# A nanobody against phosphoribosyl-ATP pyrophosphatase

The target is phosphoribosyl-ATP pyrophosphatase from Gammaproteobacteria, an enzyme of histidine biosynthesis.

Target sequence: MSNVLKQLETILQQRKQEDSTSSYVASLYDKGLDTILKKIGEEATETVIAAKSGDKEQIIYETADLWFHSLVLLAQQDLSAEDVLNELERRFGLSGLDEKASRTK

Starting nanobody: QVQLVESGGGLVQAGGSLRLSCAASRRLFRHYEIAWFRQAPGKEREFVAKIFWSVDTITYGDSVKGRFTISRDKGKNTVYLQMDSLKPEDTAVYYCAARDGRILVGFSDDYAYWGQGTQVTVSS

Computed backbone of the complex, before any changes:
């Protein structure tokens, strides 16, 4: 996991204890799960729009926004980027035989 | 790249009202904290009001609470400051400022983008 993801996750966890007016993230936690989920949907839509327009800089921006708000969701649910990376790692490099063995346990 | 343009300033008598506007690109406001500041001659810049664009959380400075109202129009990508019951003490240049709520490290308290300012003069 890159140093950037670890730093971001640490700060997002810290913002859970902050007053809702002190930062955008603190205000998201204060508004609650439905607001965070709405942001994820909006950023996913913006990613689609950016890709359809062919604007590569905008694709990067909107993808980063989608990742950012997904990390806010994970933090809000007491999950981590490491949990997601572990799931992706399980898929990376698994063969058909390894994957079958994994599922039968 | 990101431009903030204030408008709506002017001369008004004490007790009167003005509405300031801050226009920016649509991309800027989605994740941004937008704030109004003011600066009178010889004084430090003073926080007036702020709004988190997408979640509508609002804060006012003590000197304007109850008299000023911040709002936004998502369709126009614009933040407004409605100033009522104006006093001569409200005379200042009013600035719109924005910072990205996704900037999390270091001294990111500073606002990255500032408008040119609009003069508000309240005569007694």
């Amino acid at each position: 996991m890159s140093n950037v993801l670890k730093q971001l996750e640490t700060i997002l966890q810290q913002r859970k204890q902050e007053d809702s007016t002190s930062s955008y993230v603190a205000s998201l936690y204060d508004k609650g799960l439905d607001t965070i989920l709405k942001k994820i949907g909006e950023e996913a839509t913006e990613t689609v729009i950016a890709a359809k327009s062919g604007d590569k800089e905008q694709i990067i921006y909107e993808t980063a926004d989608l990742w950012f708000h997904s990390l806010v969701l994970l933090a809000q649910q007491d999950l981590s980027a490491e949990d997601v990376l572990n799931e992706l790692e399980r898929r990376f490099g698994l063969s058909g035989l390894d994957e079958k063995a994994s599922r039968t346990k | 790249q990101v431009q903030l343009v204030e408008s709506g300033g002017g001369l008004v008598q004490a007790g009167g009202s003005l509405r300031l506007s801050c226009a920016a690109s649509r991309r800027l406001f989605r994740h941004y904290e937008i704030a109004w500041f003011r600066q009178a001659p010889g004084k430090e810049r003073e926080f007036v009001a702020k709004i988190f664009w997408s979640v509508d959380t609002i804060t006012y400075g003590d000197s304007v609470k109850g008299r000023f109202t911040i709002s936004r129009d998502k369709g126009k990508n614009t933040v407004y400051l409605q100033m009522d019951s104006l006093k001569p003490e409200d005379t200042a240049v009013y600035y719109c400022a924005a910072r990205d709520g996704r900037i999390l490290v270091g001294f990111s308290d500073d606002y990255a983008y500032w408008g040119q300012g609009t003069q508000v003069t309240v005569s007694s």

The site is mostly helical. It includes the target's nonpolar I11, Y24 and F68, basic K39, acidic E43, E46, E62 and D65, and a loop around T21.

All structures and binding outcomes here come from computation, not measurement. Numbering is sequential along each chain, not an antibody scheme. Each round mutates the current lead, initially the starting nanobody.

## CDR1 and CDR2

Q: Binder H31 hydrogen-bonds to target E43 and touches D65, while binder V55 rests on target L28 and K31. What do H31G and V55T do?

A: The variant ranks far higher and becomes the current lead. T55 keeps valine's contacts and hydrogen-bonds to target S27. G31 makes little contact, but binder S54 and R102 now reach target Y24. The new hydroxyl, the lost bulk or both may help.

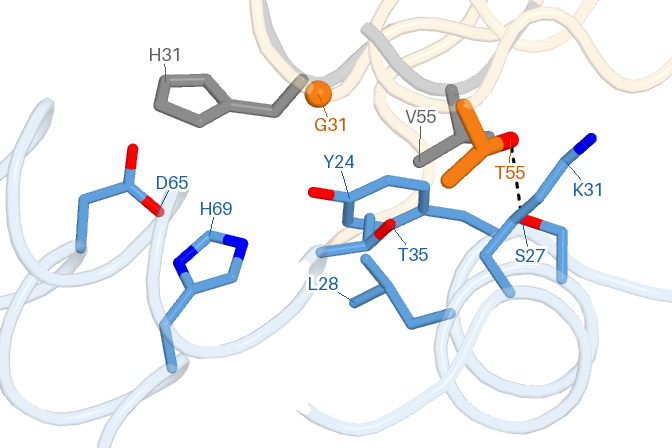
V55T and H31G near target Y24, S27, K31 and D65, with old side chains gray, new ones orange and target residues blue. Only one of the repeated predictions is pictured each time, with dashes for its possible hydrogen bonds; the description keeps to bonds found in a majority of the models.

Q: Binder R30 forms salt bridges with target E43, E62 and D65, K50 hydrogen-bonds to the target's T21 backbone, and F52 lies against target T21, S23, Y24 and S27. What about R30M, K50P and F52L?

A: Binding is much less likely, by the model, and no reliable pose emerges. A charge, a hydrogen-bond donor and a ring vanish together, so blame cannot be divided.

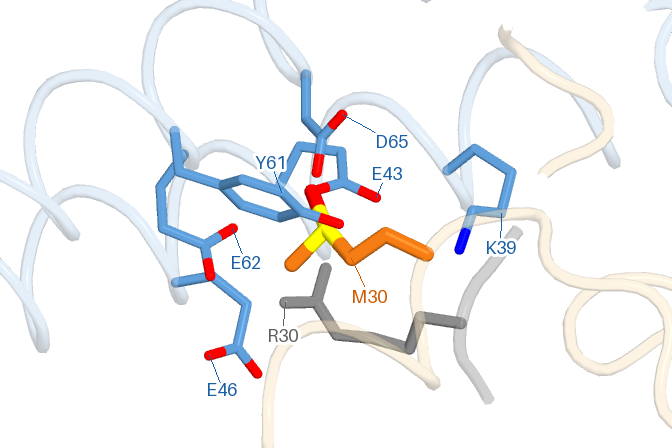
R30M beside target E43, E46, E62 and D65.

## CDR3 and the surface around target Y24

Q: Binder G101 grazes target Y24, and L104 sits against target I11 and F68. How do G101V and L104K fare?

A: They rank far worse. V101 meets target Y24, but K104 finds no lasting contact. Lysine probably suits that nonpolar patch poorly, though valine may also crowd the tyrosine.

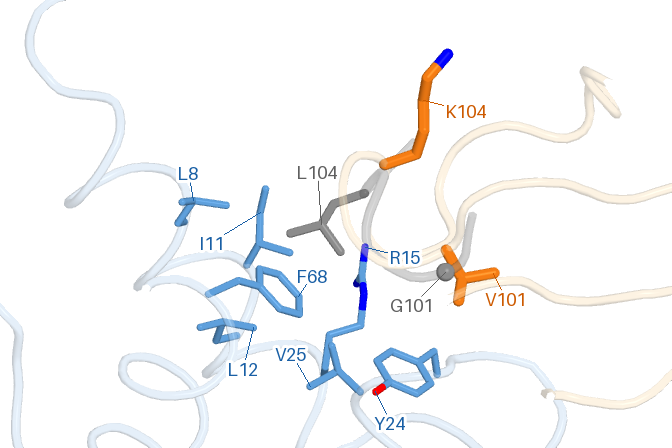
L104K and G101V with target I11, Y24 and F68.

Q: What does G101A alone do to that faint contact with target Y24?

A: It is predicted to be tolerated, leaving the rank about level and the lead unchanged. Alanine settles against the tyrosine, so a methyl group apparently fits.

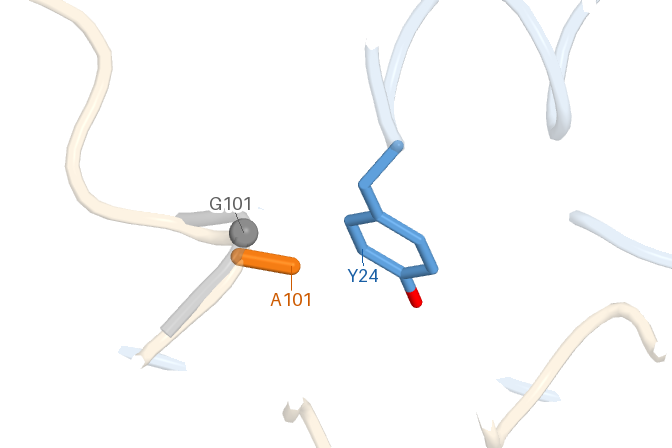
G101A next to target Y24.

Q: Binder F52 and G101 both border target Y24. What follows from F52S and G101E?

A: The pair is predicted to be very damaging, and the pose becomes uncertain. Serine cannot cover the ring's footprint, and glutamate may bring charge into a confined space.

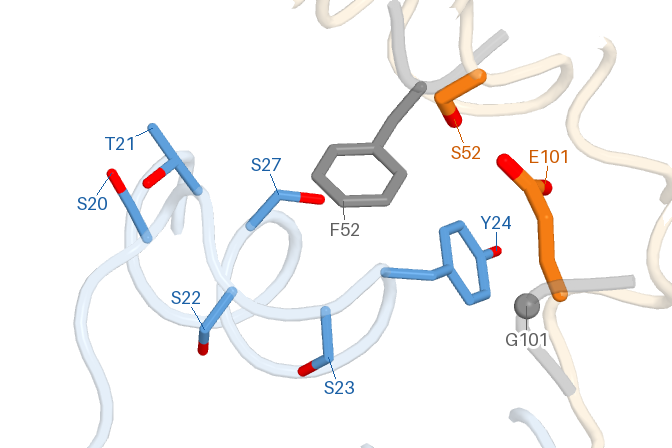
F52S and G101E near target T21, S23, Y24 and S27.

Q: Binder K50 bonds to the target's T21 backbone. Binder R102 touches target Y24 and F68, hydrogen-bonds to Y61 and pairs with D65. What of K50R and R102N?

A: The design ranks far lower, with no dependable pose. K50R preserves charge, so suspicion falls on the short, neutral asparagine, although neither mutation is isolated.

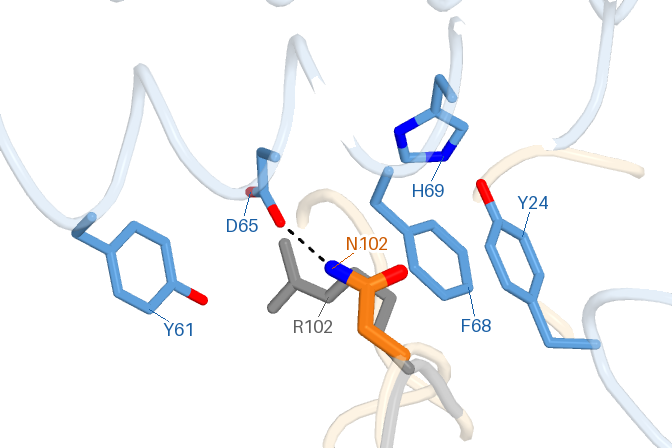
R102N with target Y24, Y61, D65 and F68.

Q: Binder F52 covers target T21, S23, Y24 and S27, while I58 brushes target T21 and G101 brushes target Y24. How do F52L, I58D and G101N compare?

A: They are predicted to bind much more weakly, and the model cannot place the nanobody confidently. Losing the ring is one plausible cause among three.

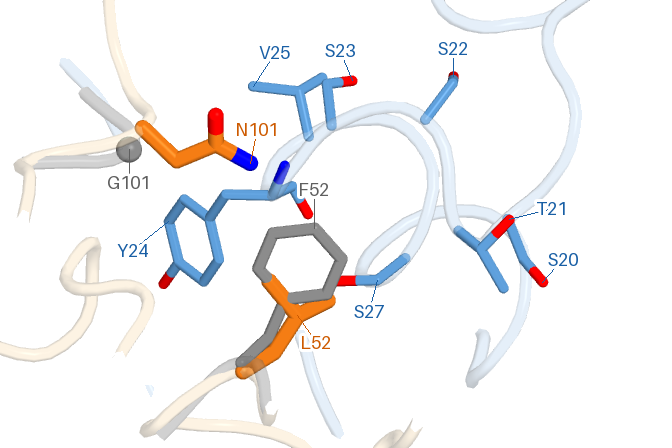
F52L and G101N, laid onto the earlier design's pose, near target T21, S23 and Y24.

## CDR2 and its neighbours

Q: Binder T57 rests on target T21 and S27. What does T57H do?

A: It ranks far worse. Histidine reaches target S20, S27, D30 and K31, even hydrogen-bonding to D30, but leaves T21. The compact threonine probably fits better, and extra contacts do not guarantee a gain.

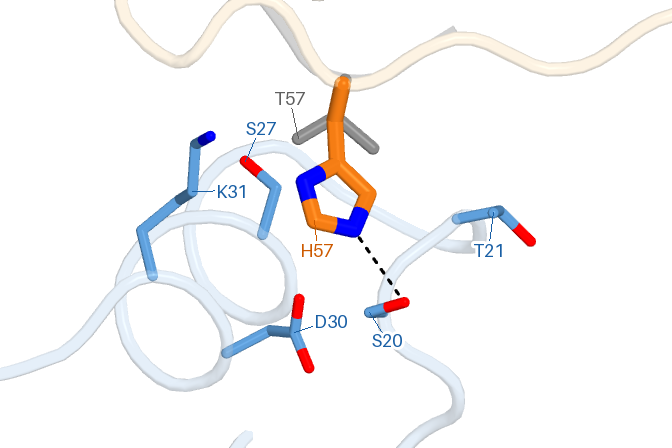
T57H among target S20, T21, S27, D30 and K31.

Q: Binder G31 skims target Y24 and K39, and F52 lies across target Y24 and its neighbours. What happens with G31P and F52L?

A: The variant is far less likely to bind, by the model, and has no trustworthy pose. Proline may distort CDR1, but every F52L variant so far has lost its pose.

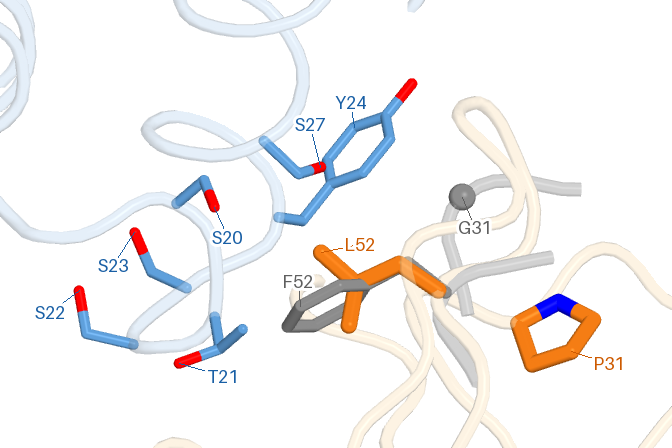
F52L and G31P, overlaid on the earlier design's pose, beside target S23, Y24 and S27.

Q: Binder S54 touches target Y24 and hydrogen-bonds to K39. What comes of S54D?

A: It is predicted to be advantageous and becomes the current lead. Aspartate forms a salt bridge with target K39, and binder R30 adds one with target E46. These pairings seem to outweigh repulsion between D54 and nearby target E42.

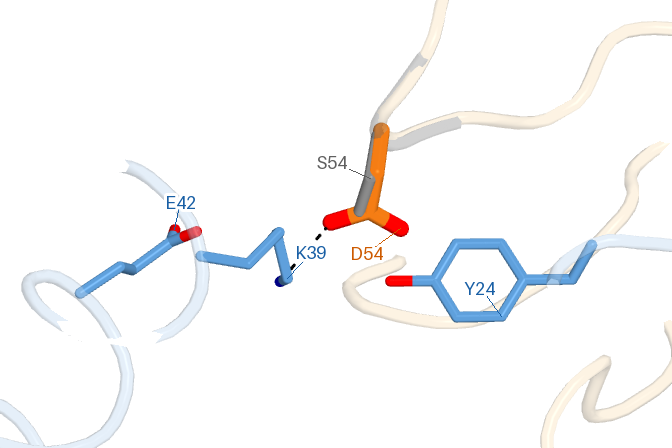
S54D with target Y24, K39 and E42.

Q: Binder F52 contacts target T21, S23, Y24 and S27, D54 pairs with target K39, and L104 touches target I11 and F68, with a backbone hydrogen bond to R15. What about F52Y, D54A and L104M?

A: The design ranks lower. Tyrosine adds hydrogen bonds to the target's T21 and S23 backbone, and methionine reaches target L8 and V25. However, the salt bridges to target K39 and E46 disappear, as does the R15 bond, which may explain the decline.

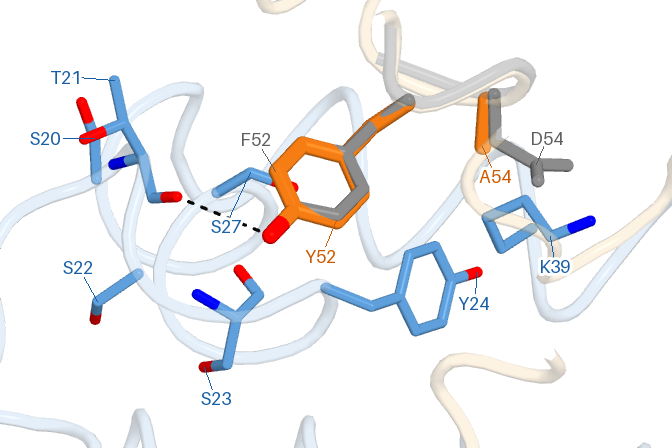
F52Y and D54A near target T21, S23, Y24 and K39.

## CDR3 and the acidic patch

Q: Binder E33, I103 and V105 have no persistent target contact. What do E33A, I103E and V105L change?

A: The rank holds roughly level, so the lead stays. L105 reaches target I11, while the other two remain off the target, which may be why their charge changes are tolerated.

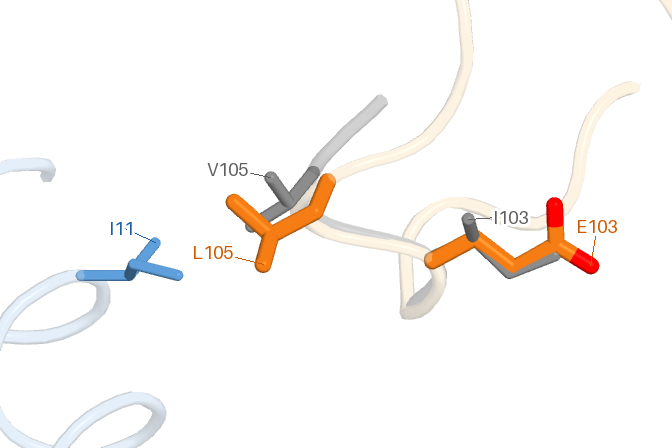
V105L and I103E with target I11.

Q: Binder T57 touches target T21 and S27, and R102 spans target Y24, Y61, D65 and F68. How do T57H and R102W fare?

A: They rank far worse, without a credible pose. Tryptophan cannot form the salt bridge to target D65, but T57H was damaging alone, so tryptophan's share is unknown.

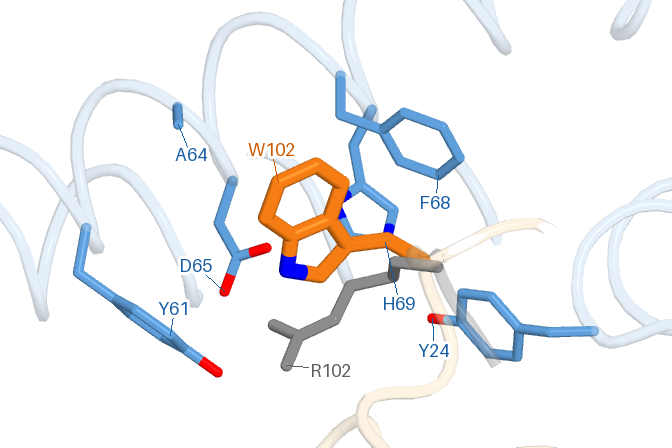
R102W among target Y24, Y61, D65 and F68.

Q: Binder R30 pairs with target E43, E46, E62 and D65, F52 covers target Y24, and D54 pairs with target K39. What follows from R30Q, F52L and D54E?

A: Predicted binding is much weaker, and the pose is unresolved. Neutral glutamine forfeits the salt bridges, but F52L and the longer glutamate could also contribute.

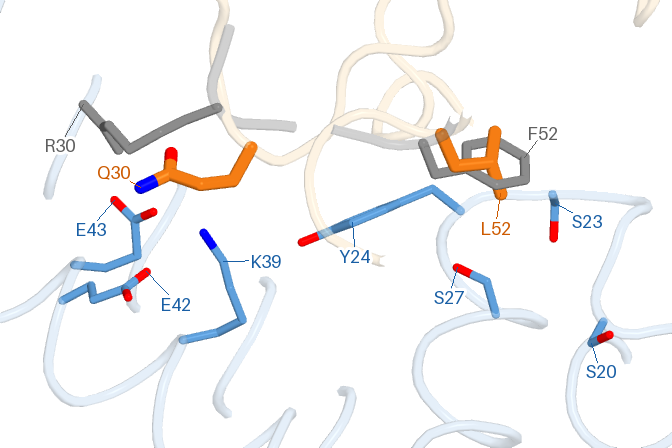
R30Q and F52L with target Y24, S27, K39 and E43.

Q: Binder G101 just brushes target Y24, while V105 and S108 make no steady contact. What about G101A, V105L and S108P?

A: The combination ranks higher and becomes the current lead. A101 meets target Y24, as does binder T55, and L105 meets target I11. P108 stays off the target but may stiffen CDR3. The first two mutations appeared earlier without a gain, yet nothing isolates the proline.

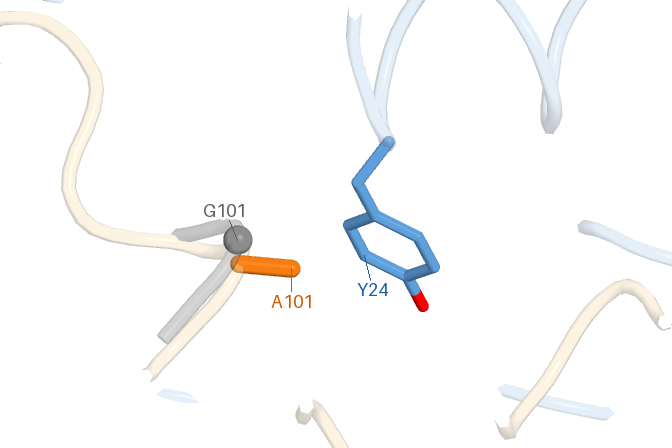
G101A against target Y24.

## The interface's edges and core

Q: Binder I34 has no regular contact with the target. What does I34V do?

A: It is predicted to be tolerated, with no real shift, and is not kept. Valine also stays off the target, and the lost carbon seems unimportant.

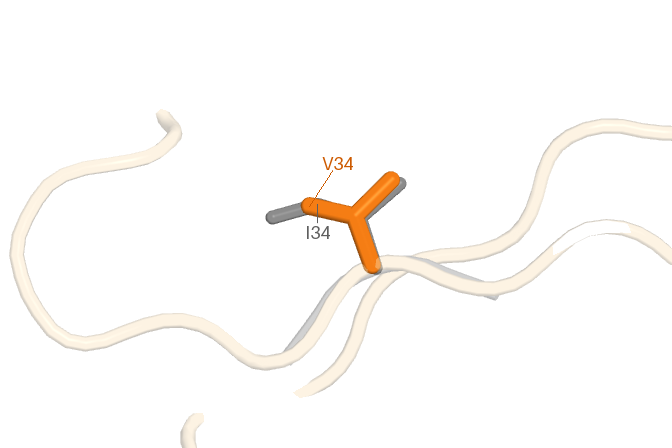
I34V, with no target residue close enough to draw.

Q: Binder F29 likewise lacks a steady contact. What about F29L?

A: The rank is about the same, and the lead stands. Leucine makes no lasting contact either. Binder R26 gains a salt bridge to target E46, perhaps offsetting lost contacts from binder K50 to target T21 and binder T55 to target Y24.

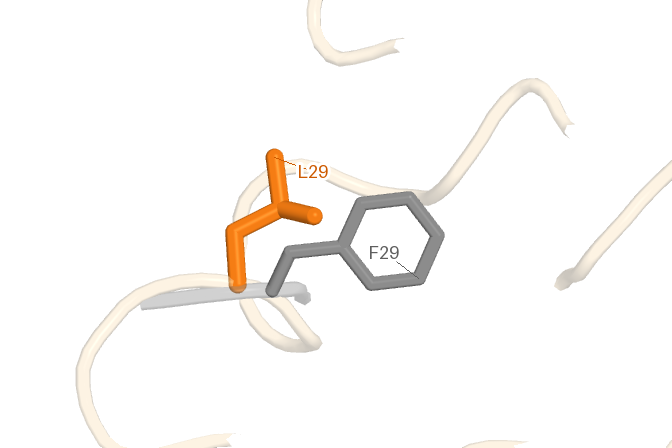
F29L, with no target residue near enough to show.

Q: Binder T57 sits on target T21 and S27, and R102 bonds to target Y61 and D65. What do T57L and R102M do?

A: They are predicted to be strongly damaging. Leucine, like histidine, leaves target T21 for S20, D30 and K31. Methionine still touches target Y24 and F68 but loses both polar bonds. Either change could explain the drop.

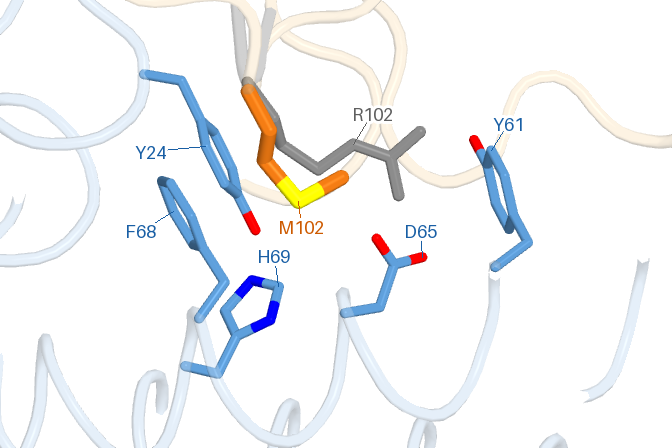
R102M beside target Y24, Y61, D65 and F68.

Q: Binder I58 only grazes target T21. How does I58L fare?

A: It ranks about level and is not adopted. Leucine makes the same faint contact, so branching seems to matter little here.

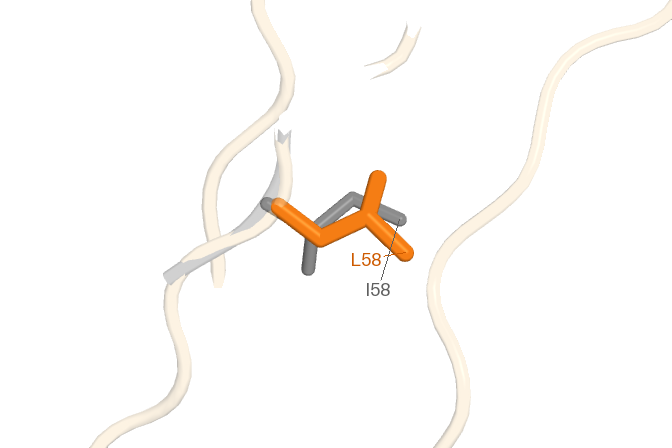
I58L, with no target residue within drawing range.

## What this target wants

The best design carries H31G, S54D, V55T, G101A, V105L and S108P. It ranks far above the start and has a confidently predicted interface.

Final nanobody: QVQLVESGGGLVQAGGSLRLSCAASRRLFRGYEIAWFRQAPGKEREFVAKIFWDTDTITYGDSVKGRFTISRDKGKNTVYLQMDSLKPEDTAVYYCAARDARILLGFPDDYAYWGQGTQVTVSS

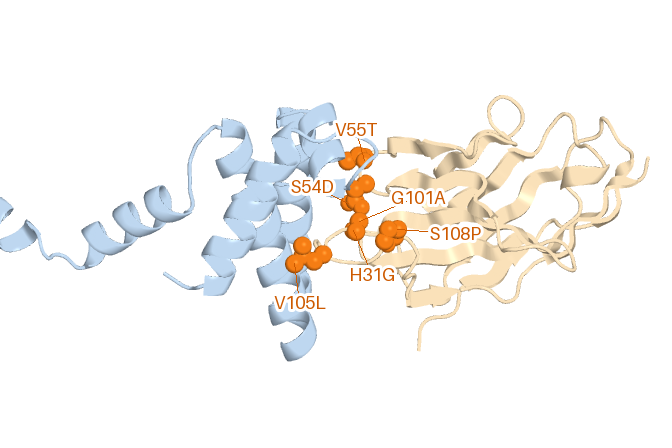
The whole final complex, with the target pale blue, the binder pale orange and side chains that differ from the start as orange spheres.

The predictions favor matched charges: binder R30 in the target's acidic cluster, R102 at target D65, and D54 at target K39. Around target Y24, they favor an aromatic ring at binder 52, glycine at 31, and glycine or alanine at 101. Binder T55 and T57 suit target S27, while nonpolar L104 and L105 suit target I11, with L104 also covering F68.

They disfavor bulk at binder 57 and loss of the charge at 54. Removing either arginine or the ring at 52, or charging 101 or 104, also looks risky, though those changes appear only in combinations. Conservative swaps at binder 29, 34 and 58 make little predicted difference.